# Editing a minibinder against a tetratricopeptide repeat protein

The target is a tetratricopeptide repeat-containing protein from Hyphomicrobiales.

Target sequence: MEGLEGDAPERGAQLVDKAVSLNPAFPMWSARIFTYAYFMAGRYEDALRMLDRLAPENYGRKHWVMRSGALAALGRTEEANVSVTDALRRFPNLTVEGFVNIPGFNEAERQRLIETMRLAAFPDCAKAEELAKIKKCASP

Starting binder sequence: SPKDLTKEDAATLKSLVQQLLQAESELARGIREADEKAAEKAAARVNQLSPQIQQLMKRSPAVARFVKGNGNDPEVIFRRLQ

This is the structural model for those sequences.
């Protein structure tokens, strides 16, 4: 199907390129948004360069997911596995299903997250306590 | 800890962080939808708010510790100031 909104993430990443070019000293708060734009465009090296602007102790769940997923999508599997281990140390309840079902993702974004998180080997299900609070976690 | 902040600093930080979260939401939407005018407007708001937060952190070590201690994450910061 031609005319899908598949080029909107690429155009969004181009807007980020322009913003970075115009203000290379952009605020740290923008780095979160710029990382996301690059990631959703599949520009994983650019996403990783943006994440390098932040110390890992300042990473939230989205940062760890995008870092790990980008590494995996680039074929840097050992680095991705280490990144997932670090993410789970900070956020033990972080799972593919739990993360991609938070509000705010459109379907294309959700699918990219699912694919990259699984490549990185994030667990599919929440820990037992969270499973008891929701319907059964989907099996692979 | 929010207890380490004066009531005045906590209120100022909460207001600035709330505005930052709104601007970031607009920036993310503008980028996601490739809406250049919306993205540029929202980016300008972030650029205006960020120095105000930095100035507050500079003049108040307690604010700086609180912001950094919460990972520079405006959602976490806002929630903890509720």
């Amino acid at each position: 199907m031609e005319g899908l909104e598949g080029d909107a993430p690429e155009r969004g990443a181009q807007l980020v390129d322009k913003a970075v070019s115009l203000n290379p000293a952009f605020p740290m708060w923008s780095a979160r948004i710029f990382t996301y734009a690059y990631f959703m465009a599949g520009r994983y090296e650019d996403a990783l360069r943006m994440l390098d602007r932040l110390a890992p102790e300042n990473y939230g769940r989205k940062h760890w997911v995008m870092r790990s997923g980008a590494l995996a999508a680039l074929g840097r599997t050992e680095e991705a596995n280490v990144s997932v281990t670090d993410a789970l140390r900070r956020f033990p309840n972080l799972t593919v299903e739990g993360f991609v079902n938070i509000p705010g993702f459109n379907e294309a974004e959700r699918q990219r997250l699912i694919e990259t998180m699984r490549l990185a080997a994030f667990p599919d299900c929440a820990k037992a306590e969270e499973l008891a609070k929701i319907k059964k976690c989907a099996s692979p | 800890s929010p207890k380490d902040l004066t009531k005045e600093d906590a209120a100022t930080l909460k207001s600035l962080v709330q505005q930052l979260l709104q601007a970031e939401s607009e920036l993310a939407r503008g980028i996601r939808e490739a809406d250049e005018k919306a993205a540029e407007k929202a980016a300008a708001r972030v650029n205006q708010l960020s120095p105000q937060i930095q100035q507050l952190m500079k003049r108040s070590p307690a604010v700086a510790r609180f912001v950094k201690g919460n990972g520079n994450d405006p959602e976490v910061i806002f929630r903890r100031l509720q």

Every structure and outcome here is a computed prediction, and none has been confirmed by experiment.

## R32V+E36M

How would you characterise the predicted binding of R32V+E36M against the starting binder, the initial reference?

It is severely impaired. In the reference, binder R32 on helix 1 forms a salt bridge with target E109 and a hydrogen bond to the target's G104 backbone. Binder E36 on helix 2 rests against target L15 and pairs with target K18. The candidate cannot be placed reliably, perhaps because neither nonpolar replacement can supply those polar links. Both edits are dropped.

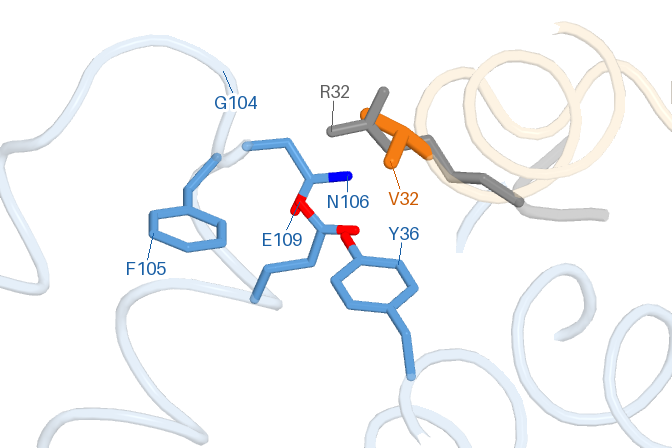
R32V beside target Y36, G104, N106 and E109, with the old side chain gray, the new one orange and target residues blue. Dashes in these pictures mark polar contacts in a single prediction; the text counts only contacts that most of the models share.

## L20R+D35Y

Is L20R+D35Y predicted to weaken or strengthen binding?

It weakens predicted binding greatly, so the reference stays. Binder L20 on helix 1 lies against target W29, while binder D35, in a loop, only grazes target L15. No dependable bound arrangement emerges after the edits. Putting a charge in place of a hydrophobic partner for W29 is a plausible cause, although the tyrosine may contribute.

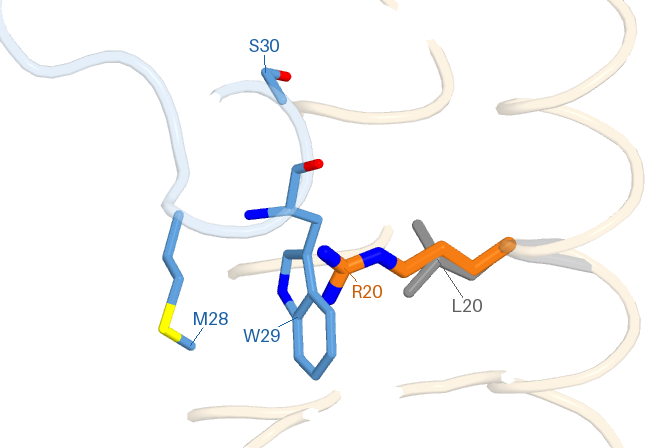
L20R, overlaid on the reference pose, near target M28, W29 and S30.

## E24F+R32A

What does E24F+R32A do to the binder's modelled affinity?

It lowers it sharply, and the candidate is set aside. These helix 1 edits remove the charges behind the salt bridges from binder E24 to target R32 and from binder R32 to target E109. Those pairings may help orient the helix, but the candidate's placement is too uncertain to show what the new side chains do.

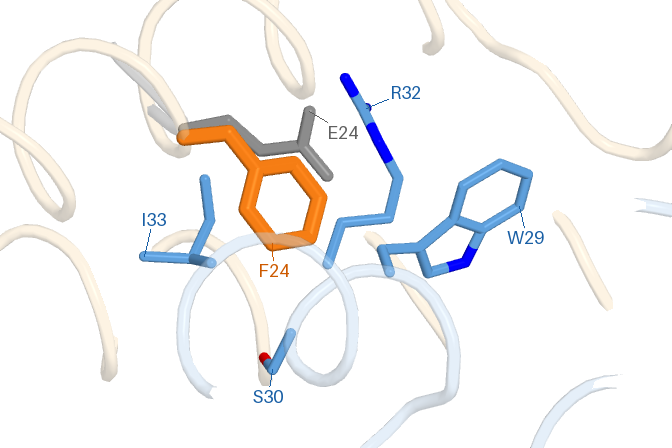
E24F, overlaid on the reference pose, near target W29, S30, R32 and I33.

## R32E

Is predicted binding better after R32E, or not?

No, it is worse, and the edit is discarded. Binder position 32 gives up its links to target G104 and E109 and brings a negative charge close to E109. The binder shifts, gaining contact with target A8 and N23 while its S50 leaves target P27. This lone edit suggests that the acidic site prefers a positive partner.

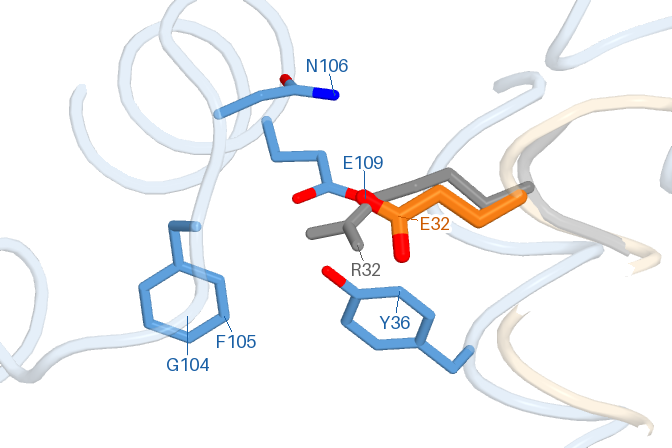
R32E beside target Y36, G104, F105, N106 and E109.

## I31L+A43W

True or false: I31L+A43W is expected to cost the binder some of its binding?

False; it gains predicted binding and becomes the reference. On helix 1, binder L31 keeps isoleucine's contacts with target V16 and F34 and trades target G12 for L15. On helix 2, binder A43 has no steady partner, whereas W43 nestles against target A19, F26, S30 and F34 and hydrogen-bonds to the A19 backbone. Covering this largely hydrophobic patch probably helps, though neither edit is tested alone.

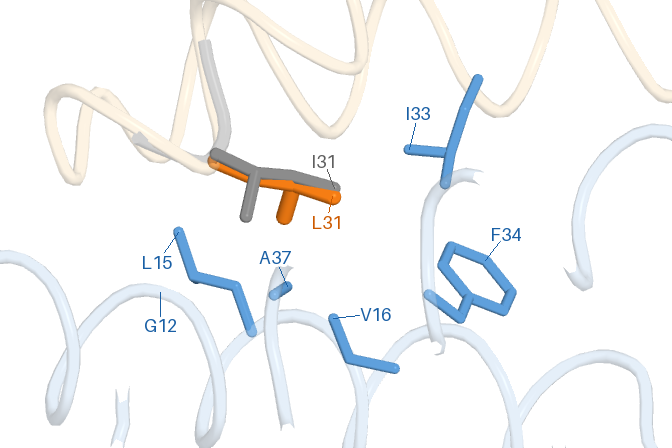
I31L among target G12, L15, V16, I33, F34 and A37.

## A28G+R32H

How would you describe the computed binding outcome of A28G+R32H?

Binding is predicted to be badly impaired, and neither edit is kept. Binder position 28 only skims target I33 as either alanine or glycine. Binder H32 hydrogen-bonds to target N106 and E109, but lacks arginine's salt bridge and its bond to target G104. The shorter, mostly neutral histidine may be a poor substitute, and glycine may also loosen helix 1.

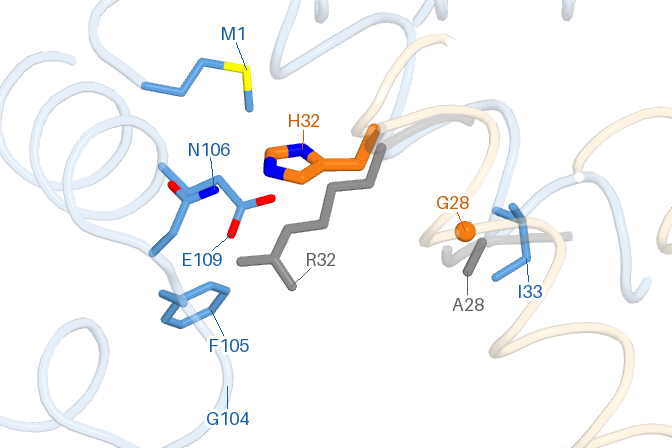
A28G+R32H with target I33, G104, F105, N106 and E109.

## L31A

Does L31A weaken or strengthen modelled binding?

It weakens it substantially, so leucine stays. Binder L31 fits against target V16, L15 and F34, whereas alanine merely brushes target A8, G12 and L15. A methyl group seems too small to fill this hydrophobic space.

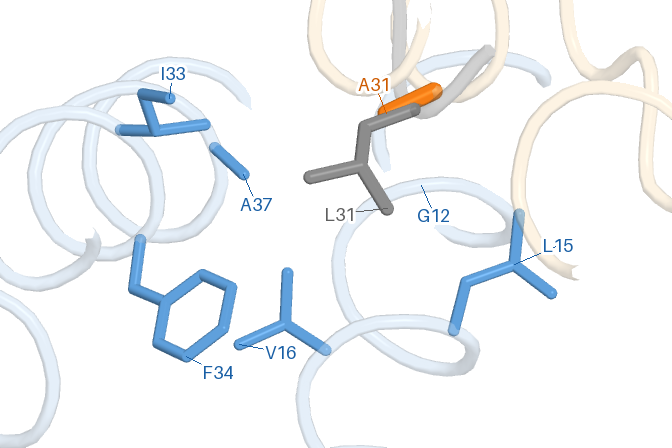
L31A among target G12, L15, V16 and F34.

## L31Y+R32L

What does L31Y+R32L do to predicted affinity?

It lowers it, leaving the reference in place. Binder Y31 retains leucine's partners and also reaches target I33 and A37. Binder L32 leans on target Y36, M40 and E109 without arginine's polar bonds, while binder R29 takes up a salt bridge to E109. The added contacts apparently fail to offset the missing arginine, a crowded tyrosine, or both.

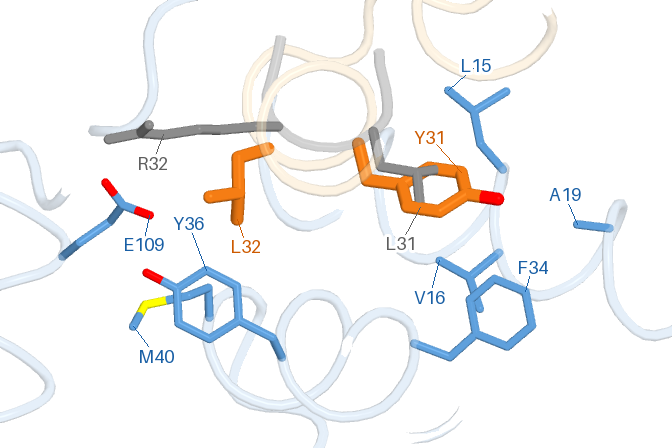
L31Y+R32L with target L15, V16, F34, Y36, M40 and E109.

## N72Y+P74S

Is computed binding better after N72Y+P74S, or not?

Yes, it is better, and both edits join the reference. In the loop before helix 4, binder N72 touches target M28, while Y72 spans target M28 and W29. Binder position 74, on helix 4, touches W29 before and after. Target R32 loses its salt bridge with binder E24 but gains contact with binder D73 and the G71 backbone. Either the aromatic ring or a resettled loop could explain the gain.

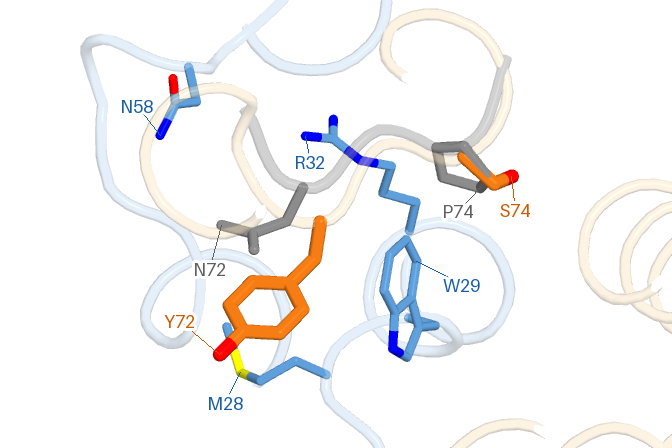
N72Y+P74S near target M28, W29, R32 and N58.

## D73N

True or false: D73N would cost the binder some predicted binding?

False; predicted binding improves, and this candidate becomes the reference. Binder D73, in the same loop, lies against target R32 and forms a salt bridge with it. N73 keeps the contact without the charge pairing. The contacts do not explain the improvement.

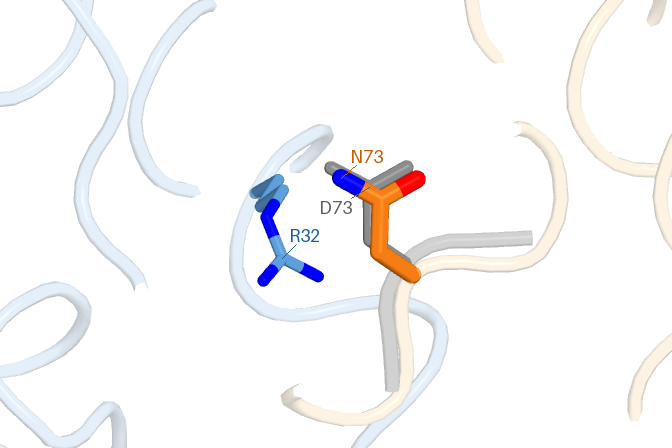
D73N beside target R32.

## A28V+Y72W

How would you characterise modelled binding after A28V+Y72W?

It is impaired, and the edits are dropped. Binder V28 meets target I33 just as alanine does. Binder W72 still covers target M28 and W29, but loses the backbone hydrogen bond that Y72 makes to target R32. Extra bulk at either position may nudge the loop away.

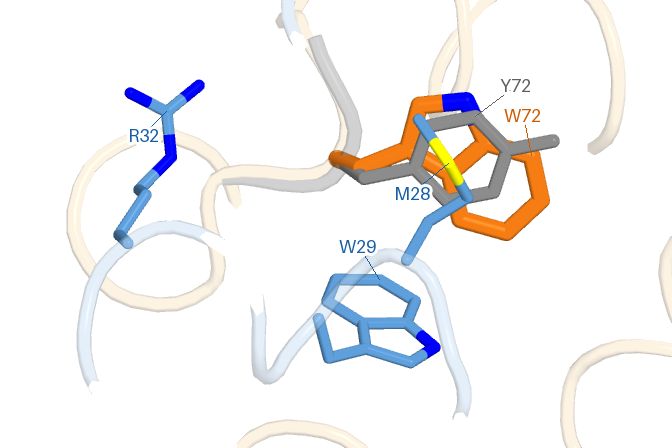
Y72W near target M28, W29 and R32.

## E40Y

Should E40Y be expected to weaken or strengthen binding?

Neither; predicted binding is about steady, and the reference keeps E40. This helix 2 glutamate forms a salt bridge with target K18. Tyrosine instead lies along target L15 and K18 and hydrogen-bonds to the L15 backbone, while binder W43 exchanges some of its partners. The gains and losses appear to cancel.

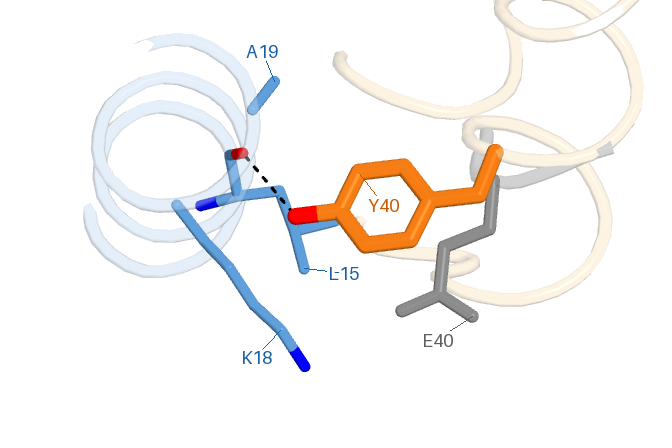
E40Y beside target L15, K18 and A19.

## L27W

What does L27W do to the binder's computed affinity?

It lowers it steeply, so L27 remains. This helix 1 leucine sits on target I33, and tryptophan extends to target V16 and F34 as well. Meanwhile binder L31 loses target F34, binder W43 loses target P27, and binder E36 switches from target K18 to R11. The large ring probably displaces neighbours that already fit well.

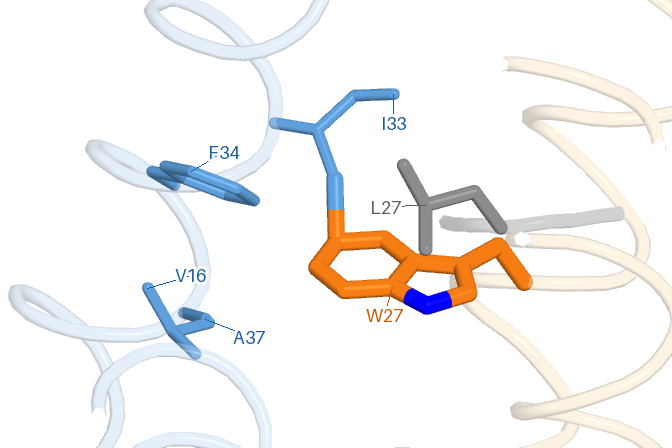
L27W among target V16, I33, F34 and A37.

## E40R+V67S

Is modelled binding better after E40R+V67S, or not?

No, it is much worse, and the reference stands. Binder R40 replaces the salt bridge to target K18 with a like charge nearby. On helix 3, binder S67 loses valine's contact with target W29, as does binder S74. Since E40Y gives up the same bridge harmlessly, repulsion or poorer enclosure of W29 is a likelier cause than the missing bridge.

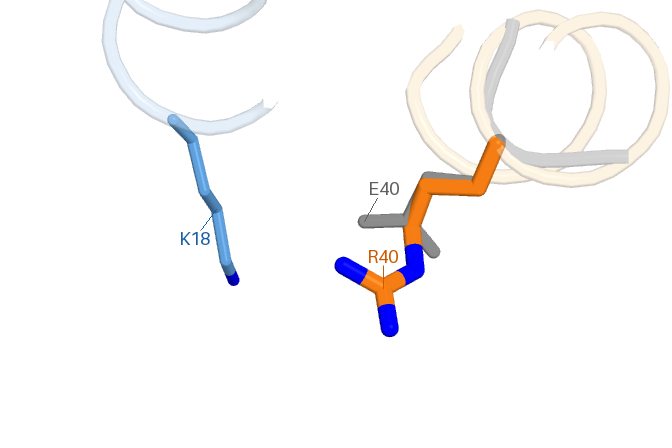
E40R beside target K18.

## E24S+L31Q

True or false: E24S+L31Q is predicted to cost the binder some binding?

True; much predicted binding is lost, and neither edit is retained. Binder E24 rests on target I33, which serine hardly reaches. Binder Q31 still meets target V16 and F34 but leaves L15, and the binder's Y72 backbone releases target R32. Burying a polar amide among hydrophobic residues is probably costly, though the shorter serine may share responsibility.

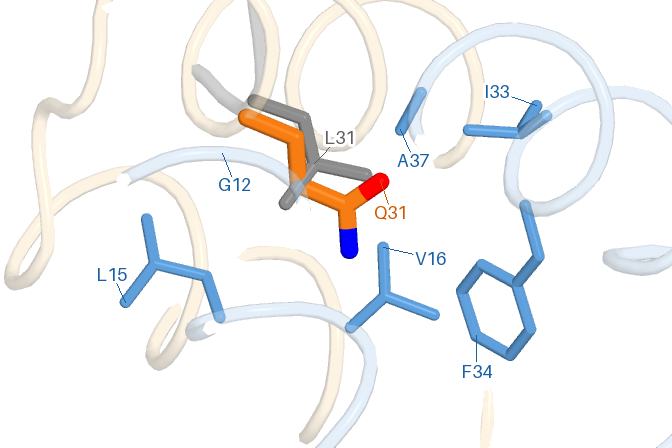
L31Q among target L15, V16, I33 and F34.

## A28V+I53N

How would you sum up the predicted binding outcome of A28V+I53N?

Predicted binding is impaired, so the reference is unchanged. Binder position 28 still touches target I33. On helix 2, binder N53 keeps isoleucine's contact with target W29 and adds a hydrogen bond, but the binder's G71 and Y72 backbones lose their bonds to target R32. W29 may prefer a nonpolar neighbour here, although A28V also appears in an earlier unfavorable pair and could be responsible.

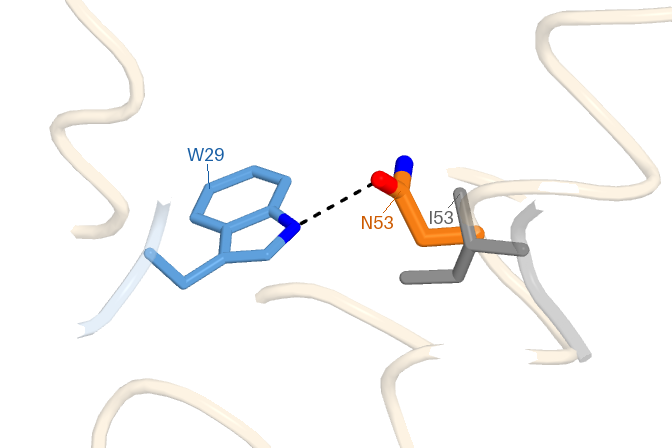
I53N beside target W29.

## L31V+E33K

Does L31V+E33K weaken or strengthen computed binding?

Neither; it holds roughly level, and the edits are not adopted. Binder V31 keeps target V16 and picks up G12 in place of L15 and F34. Binder E33, on helix 1, scarcely reaches target A8, and lysine finds no lasting partner. Valine seems to retain enough hydrophobic bulk, while binder position 33 looks peripheral.

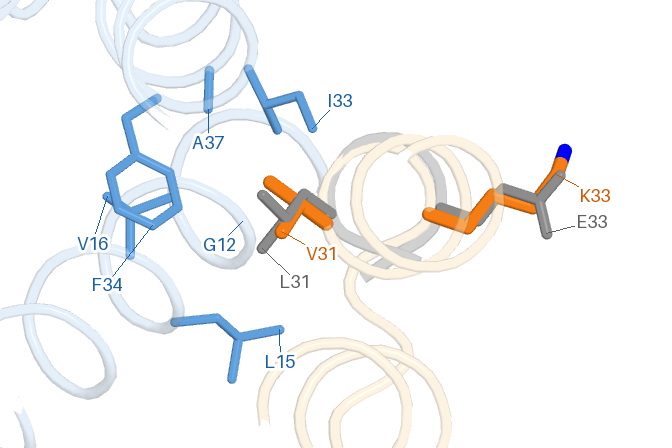
L31V+E33K with target G12, L15, V16 and F34.

## I31L+A43W+N72Y+D73N+P74S

The best design overall carries these edits. It is predicted to bind far better than the starting binder, with a confidently modelled interface.

Final binder sequence: SPKDLTKEDAATLKSLVQQLLQAESELARGLREADEKAAEKAWARVNQLSPQIQQLMKRSPAVARFVKGNGYNSEVIFRRLQ

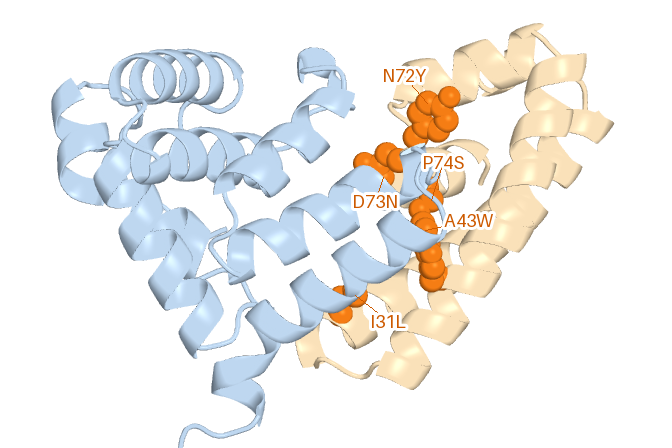
The final complex, with the target pale blue, the binder pale orange and side chains that differ from the start as orange spheres.

What does this target want from a binder?

The predictions favor hydrophobic cover for target L15, V16, I33 and F34, with leucine at binder position 27 and a medium aliphatic side chain at 31. Binder W43, introduced together with L31, extends that cover to target A19 and F26. Around target W29, they favor keeping binder L20, I53 and V67 nonpolar and combining Y72 with S74, although all of that evidence comes from paired edits.

Among polar contacts, they favor arginine at binder position 32, facing target E109 and G104, and neutral asparagine over aspartate at binder position 73, beside target R32. The salt bridge from binder E40 appears replaceable by tyrosine's contacts.

On the binder, the predictions argue against alanine at 31, tryptophan at 27 and a negative charge at 32. More tentatively, they disfavor a polar or aromatic residue at 31, replacing A28, and a positive charge at 40 next to target K18.